A binder for this site on the DUF7662 domain-containing protein from Alphaproteobacteria faced a mixed chemical problem: it had to cover a largely nonpolar helical surface while accommodating both arginines and acidic side chains. The candidate was a nanobody (VHH), numbered here sequentially along its chain rather than by an antibody scheme. All structures and binding effects were computed, and only experiments could confirm them.

Target sequence: MSAPRYARLRAYLAGLEGDPATLTFETIEEIVGGELPEAARADEDWWSNEPGQIVRRQTEGWLDAGYIVADVDLERGVARFVED

Starting nanobody: QVQLVESGGGSVQPGESLRLSCQASGRFYDPLINAWYRQAPGKQRELVARILIGDETNYGDSAWGRFTISRDNTRNTVYLQMTSLNVEDTAVYYCNGLFVNPVNPDSVRYYWGRGTQVTVSS

Backbone model:
Amino acid sequence: MSAPRYARLRAYLAGLEGDPATLTFETIEEIVGGELPEAARADEDWWSNEPGQIVRRQTEGWLDAGYIVADVDLERGVARFVED
Amino acid sequence: QVQLVESGGGSVQPGESLRLSCQASGRFYDPLINAWYRQAPGKQRELVARILIGDETNYGDSAWGRFTISRDNTRNTVYLQMTSLNVEDTAVYYCNGLFVNPVNPDSVRYYWGRGTQVTVSS
Repeated sequence: MSAPRYARLRAYLAGLEGDPATLTFETIEEIVGGELPEAARADEDWWSNEPGQIVRRQTEGWLDAGYIVADVDLERGVARFVED
Repeated sequence: QVQLVESGGGSVQPGESLRLSCQASGRFYDPLINAWYRQAPGKQRELVARILIGDETNYGDSAWGRFTISRDNTRNTVYLQMTSLNVEDTAVYYCNGLFVNPVNPDSVRYYWGRGTQVTVSS
């Protein structure tokens, strides 16, 4: 079972039916209903597509929707999601 | 918990315009996505238009350039302005939305309207 906050992101991305999405960190926070952790804003590895984390981990927010993070720009606060 | 009710459908002649409305009622939190889909007889349901959080819009191929989705959050209403209608636009049009669950705000749920018929015939 995924973490509740990232389930919102998963549903959002699934609703795009394969279209790419470029989301600011602020928009992602609106979607998930809370602030991103400091690691998301400071560490590109937080956005890694590597699975194997517990069900409440952020990758469930995009991998389970069939998306990957194609790139992230920490200075601009933007993540780009594409269909895997 | 959320009911979506479409209105504004009807019969028109080719080249005419229609505006569809979708009113959300019940107990709900902010929608994350609103969309219009349509289904013609014997065809699969297809995306017409989508409006995302932050008001970015996406359009299906059949709607490109002729239809406009918009949203008035103060009235909990989503619109589809259709212009230059033709016979191929005849379909049942469905409103769709991804809403935050009012009982459990950490979860989200899709809701569908029951549809409104649009008929374009000469």

In the starting model, the nanobody's CDR1 and CDR2 loops covered target Tyr12, Gly15, Leu16 and Ile31, with CDR2 also reaching acidic Glu17 and Asp19. CDR3 lay along target Arg8 and Ala11. Each new design was made from, and compared with, the best so far, called the incumbent.

The first design carried p.Val108Gln, at a CDR3 valine that rested against target Arg8. The predicted effect was strongly negative. No reliable binding pose emerged, so one can only infer that a longer, polar amide was a poor substitute for a compact hydrocarbon.

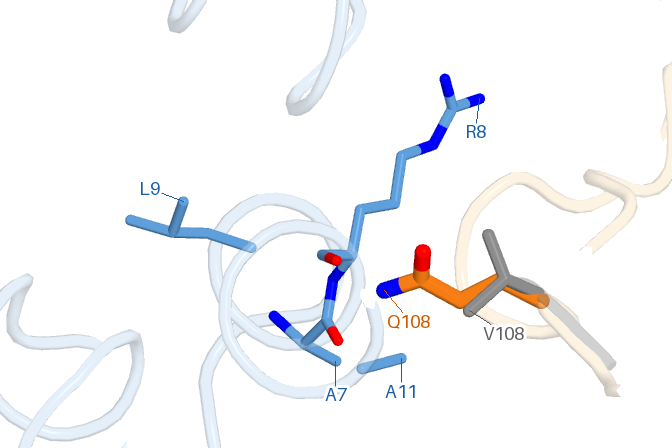
The p.Val108Gln edit overlaid on the earlier pose, with the old side chain gray, the new one orange, and target Ala7, Arg8, Leu9 and Ala11 blue. Each close-up shows one of several predicted models, with close polar atoms joined by dashes; the discussion ignores those that don't recur across predictions.

The edit p.Gly54Asp added a side chain at a CDR2 position that had no steady target contact. Its predicted effect was strongly positive, and this design became the incumbent. Asp54 lay against target Thr27, while in CDR3 Pro105 gained contact with target Arg5 and Asp106 formed a salt bridge to it. The benefit may therefore have come partly from better seating of the whole nanobody.

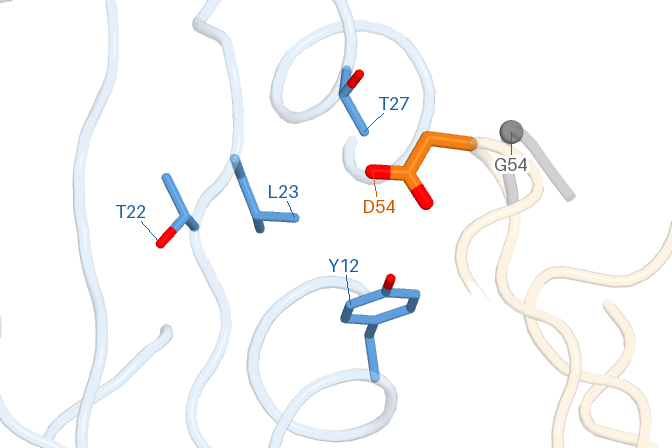
The p.Gly54Asp edit with target Tyr12, Thr22, Leu23 and Thr27.

In CDR2, p.Asn58His replaced an asparagine that only grazed target Asp19. The predicted effect was negative. His58 leaned on Asp19 and hydrogen-bonded to it, and binder Asp106 reached target Pro4, but CDR3 lost its hold on Arg5 and framework Tyr37 lost its packing against target Glu17. Those losses apparently outweighed the local gain.

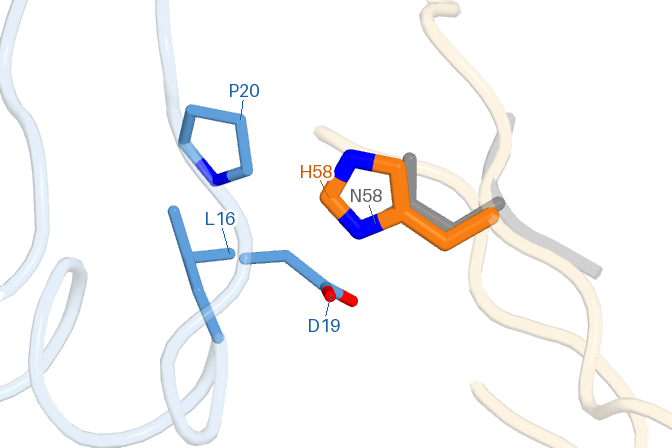
The p.Asn58His edit beside target Leu16, Asp19 and Pro20.

Next, p.Leu52Gly + p.Leu98Ile altered a CDR2 leucine touching target Leu16 and a CDR3 leucine touching target Ala11. The pair had a large negative predicted effect, and the complex could not be modelled with confidence. Glycine removed a nonpolar side chain and isoleucine moved a branch toward the backbone; either could have spoiled the fit.

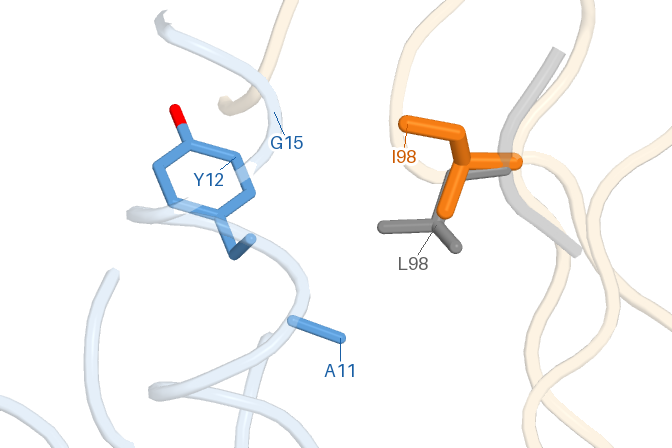
The p.Leu98Ile edit overlaid on the earlier pose, with target Ala11, Tyr12 and Gly15.

The design p.Asn58Phe + p.Leu98Ile again changed the leucine on target Ala11, now with the asparagine at the edge of target Asp19. The prediction was strongly negative, with no dependable pose. Suspicion fell on the shared Ile98, but it was never tested alone, and phenylalanine beside a carboxylate could also have been costly.

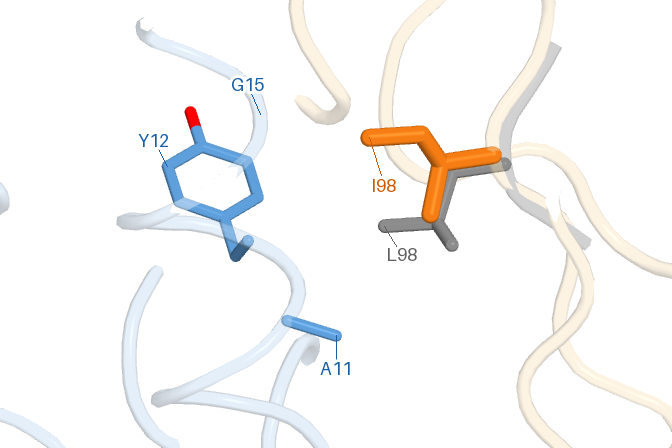
The p.Leu98Ile edit near target Ala11, Tyr12 and Gly15.

With p.Val108Ile, the valine against target Arg8 grew by one carbon. The predicted effect was large and negative. Ile108 still touched Arg8, and binder Leu52 gained target Tyr12, but Pro105 lost its backbone hydrogen bond to Arg8 and CDR3 let go of Arg5. Since glutamine is also larger than valine, both results suggested that extra bulk here displaced the loop.

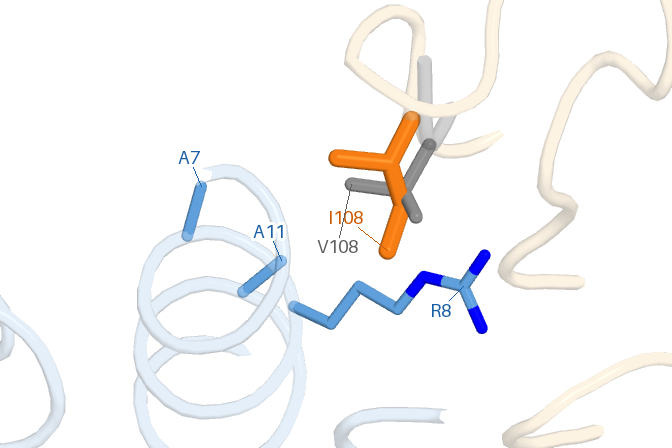
The p.Val108Ile edit with target Ala7, Arg8 and Ala11.

The edit p.Ile53Leu rearranged a CDR2 side chain nestled against target Tyr12, Glu30 and Ile31. It proved strongly negative in the prediction. Leu53 kept the same partners, yet CDR3 lost target Arg5, and Asp106 touched target Pro4 instead. The local contacts did not explain this, although the position of the branch may have influenced how the nanobody sat.

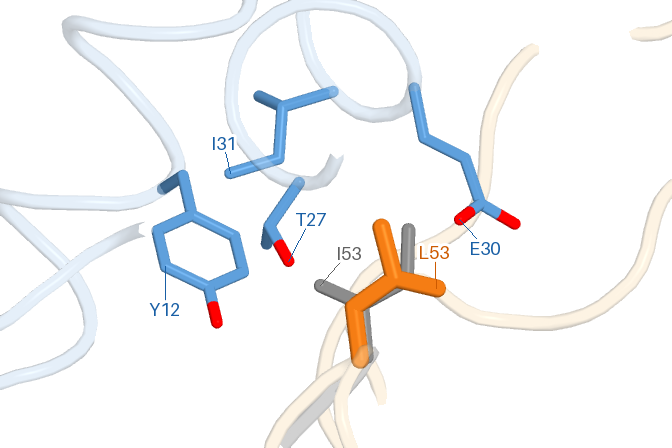
The p.Ile53Leu edit among target Tyr12, Thr27, Glu30 and Ile31.

In CDR3, p.Val100Thr + p.Pro105Val changed a valine lying on target Arg8 and the proline that touched Arg5 and hydrogen-bonded to Arg8 through its backbone. Together they had a strongly negative predicted effect. Thr100 stayed on Arg8 and Val108 gained target Ala11, but Val105 merely brushed Arg8, and the hydrogen bond and the loop's Arg5 contacts disappeared. A changed loop shape was plausible, though neither edit was isolated.

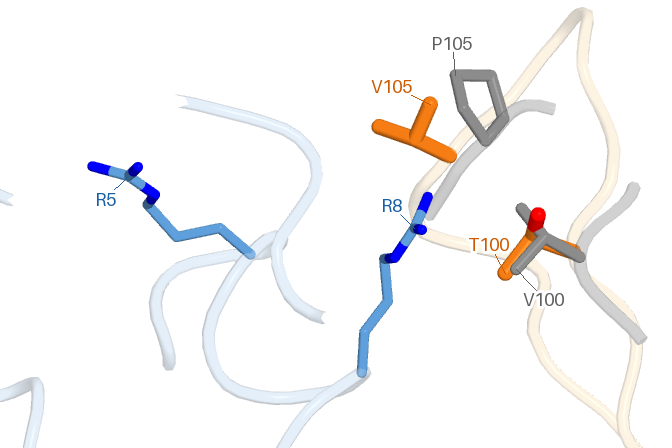
The p.Val100Thr + p.Pro105Val edits with target Arg5 and Arg8.

Then p.Asp54Glu lengthened the acidic side chain resting on target Thr27. A large negative effect was predicted. Glu54 kept that contact but came close to target Glu30, so repulsion between like charges probably penalized the extra reach.

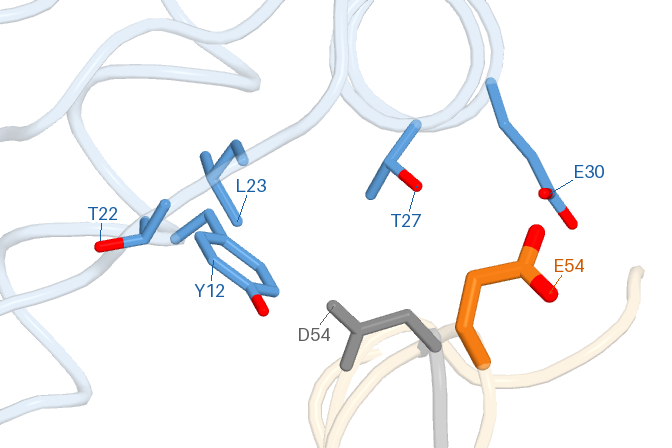
The p.Asp54Glu edit with target Tyr12, Thr22, Leu23, Thr27 and Glu30.

The edit p.Val100Tyr put an aromatic ring in place of a valine that met target Arg8. Here the predicted effect was strongly negative, and no trustworthy pose was found. Tyrosine often stacks well with arginine, but this position may have lacked room for it.

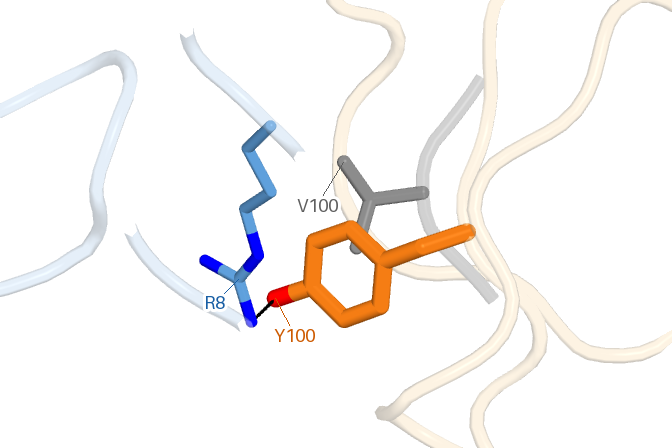
The p.Val100Tyr edit beside target Arg8.

The design p.Asn58His + p.Tyr110Trp revisited the asparagine near target Asp19 and replaced a CDR3 tyrosine that hydrogen-bonded to the backbone of target Ala11 and Gly15. The predicted effect was positive, and both edits joined Asp54 in the incumbent. His58 again bonded to Asp19, this time without the loss of Arg5, while Trp110 lay over Gly15. Because His58 alone had been unfavorable, tryptophan made the difference in this pairing, perhaps because a helical glycine leaves an open surface for a broad ring.

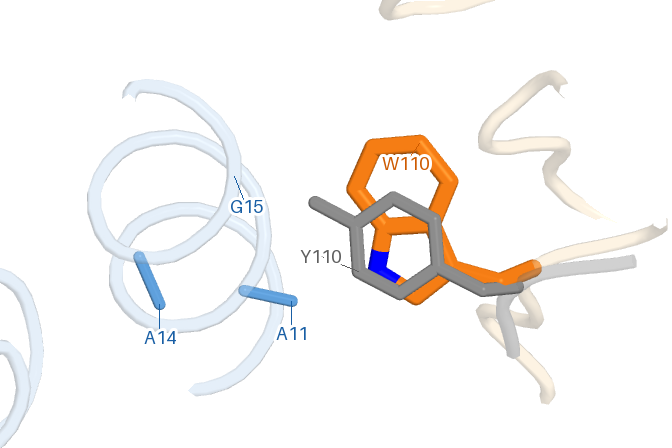
The p.Tyr110Trp edit with target Ala11, Ala14 and Gly15.

In CDR2, p.Leu52Ile + p.Ile53Glu changed neighbors that together covered target Leu16, Tyr12, Glu30 and Ile31. Their predicted effect was strongly negative, leaving the pose uncertain. A carboxylate on a nonpolar patch beside Glu30 was a likely liability, but the altered branching of Ile52 could have contributed.

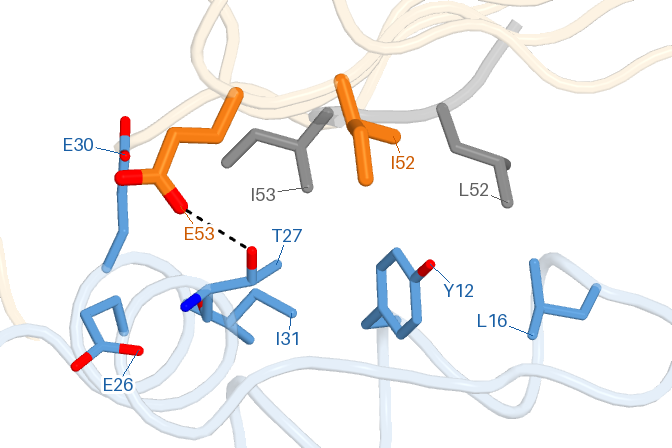
The p.Leu52Ile + p.Ile53Glu edits with target Tyr12, Leu16, Glu26, Thr27, Glu30 and Ile31.

With p.Arg50Tyr + p.Trp110Leu, the ring over target Gly15 was exchanged along with a CDR2 arginine. That arginine formed salt bridges to target Glu17 and Asp19, touched Leu16, and hydrogen-bonded to the Gly15 and Leu16 backbone. The predicted effect was negative by a wide margin. The nanobody adopted a different pose, with Tyr50 touching and hydrogen-bonding to target Thr27, and Leu110 against Tyr12, Gly15 and Leu16. Losing the charged anchor may have allowed the shift, although the edits were not separated.

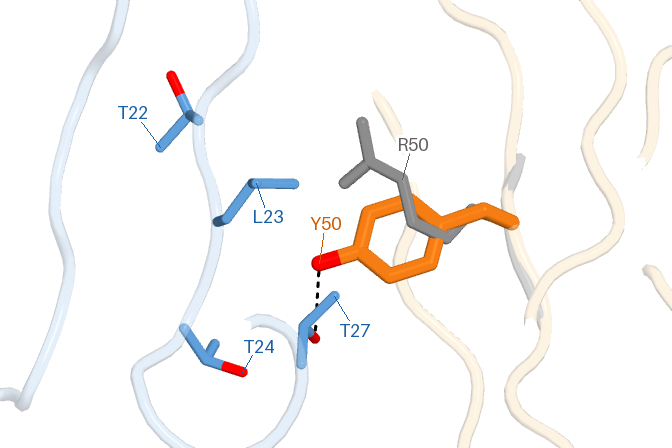
The p.Arg50Tyr edit, with the old binder overlaid on the new pose, near target Thr22, Leu23, Thr24 and Thr27.

On its own, p.Trp110Glu replaced the ring covering target Gly15 with an acid. This gave a strongly negative predicted effect. Glu110 found no lasting partner, and the salt bridge from binder Asp106 to target Arg5 was lost. Glutamate presumably preferred water to a surface that offered no complementary charge.

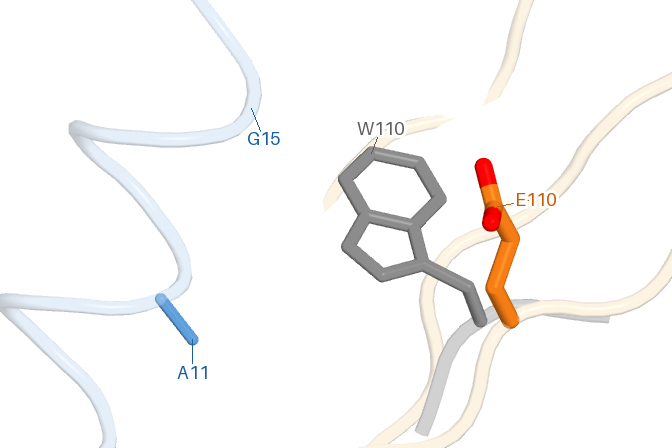
The p.Trp110Glu edit with target Ala11 and Gly15.

In CDR3, p.Asn104Asp + p.Pro105Leu changed an asparagine without a steady target partner and the proline that engaged target Arg5 and Arg8. The predicted effect was positive, making this the incumbent. Leu105 preserved both the Arg5 contact and the backbone hydrogen bond to Arg8, Asp104 remained unpaired, and binder Leu52 gained target Tyr12. Leucine, branching farther from the backbone than valine, may have suited the loop, or the added negative charge may have attracted the arginines from a distance. Neither edit could be credited alone.

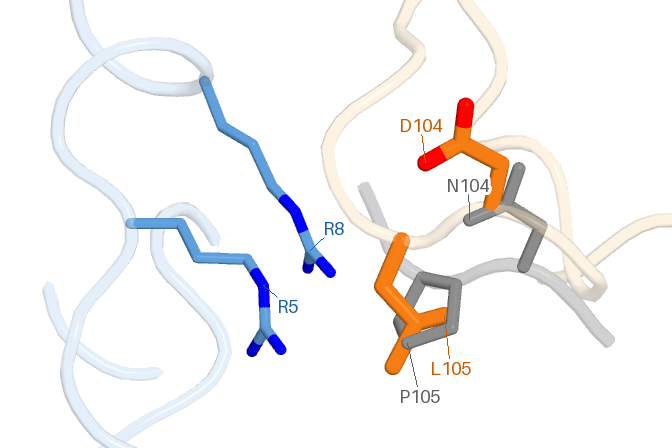
The p.Asn104Asp + p.Pro105Leu edits with target Arg5 and Arg8.

The edit p.Arg109Asp reversed the charge of a CDR3 residue that made no persistent target contact. The predicted effect was essentially neutral, and the incumbent stayed. Asp109 also lacked a partner, consistent with a side chain pointing away from the interface.

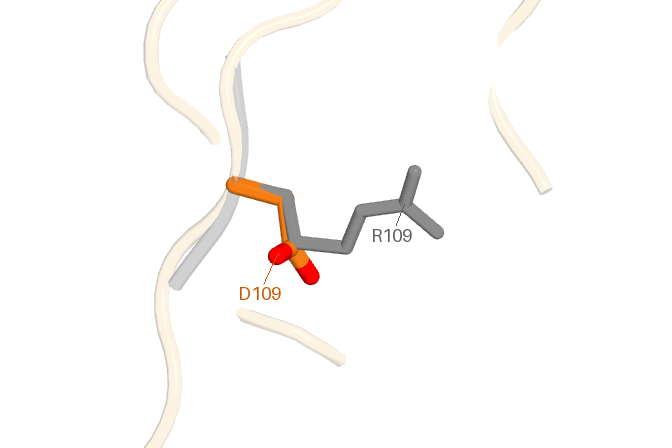
The p.Arg109Asp edit, with no target residue close enough to be drawn.

The best design overall carried p.Gly54Asp + p.Asn58His + p.Asn104Asp + p.Pro105Leu + p.Tyr110Trp. Relative to the start, the predicted effect was strongly positive, and the interface was modelled with confidence.

Final nanobody: QVQLVESGGGSVQPGESLRLSCQASGRFYDPLINAWYRQAPGKQRELVARILIDDETHYGDSAWGRFTISRDNTRNTVYLQMTSLNVEDTAVYYCNGLFVNPVDLDSVRWYWGRGTQVTVSS

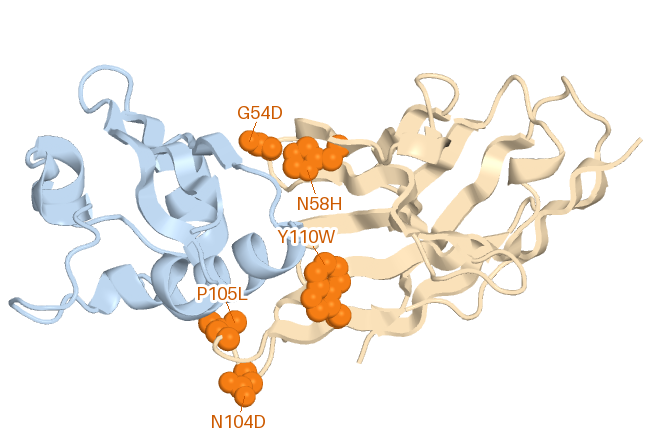
The whole final complex, with the target pale blue, the binder pale orange, and side chains that differ from the start as orange spheres.

Taken together, the predictions favored a nonpolar center with matched charges around it. Binder Leu32, Ile33, Leu52, Ile53 and Leu98 covered the target's helices, with a broad aromatic residue at binder position 110 over Gly15. Target Glu17 and Asp19 were served by positive Arg50 and the hydrogen bonds of Tyr37 and His58, the last favored only alongside Trp110. At binder position 54, aspartate was preferred to glycine or glutamate, although its Thr27 contact was not evident in the final model.

On the basic side, the predictions favored compact valines at binder positions 100 and 108 against target Arg8, a residue at 105 that preserved the backbone hydrogen bond, and acidic Asp106 opposite target Arg5. They argued against extra bulk around Arg8, acids reaching toward Glu30 or Gly15, and even conservative swaps that loosened CDR3's hold on Arg5.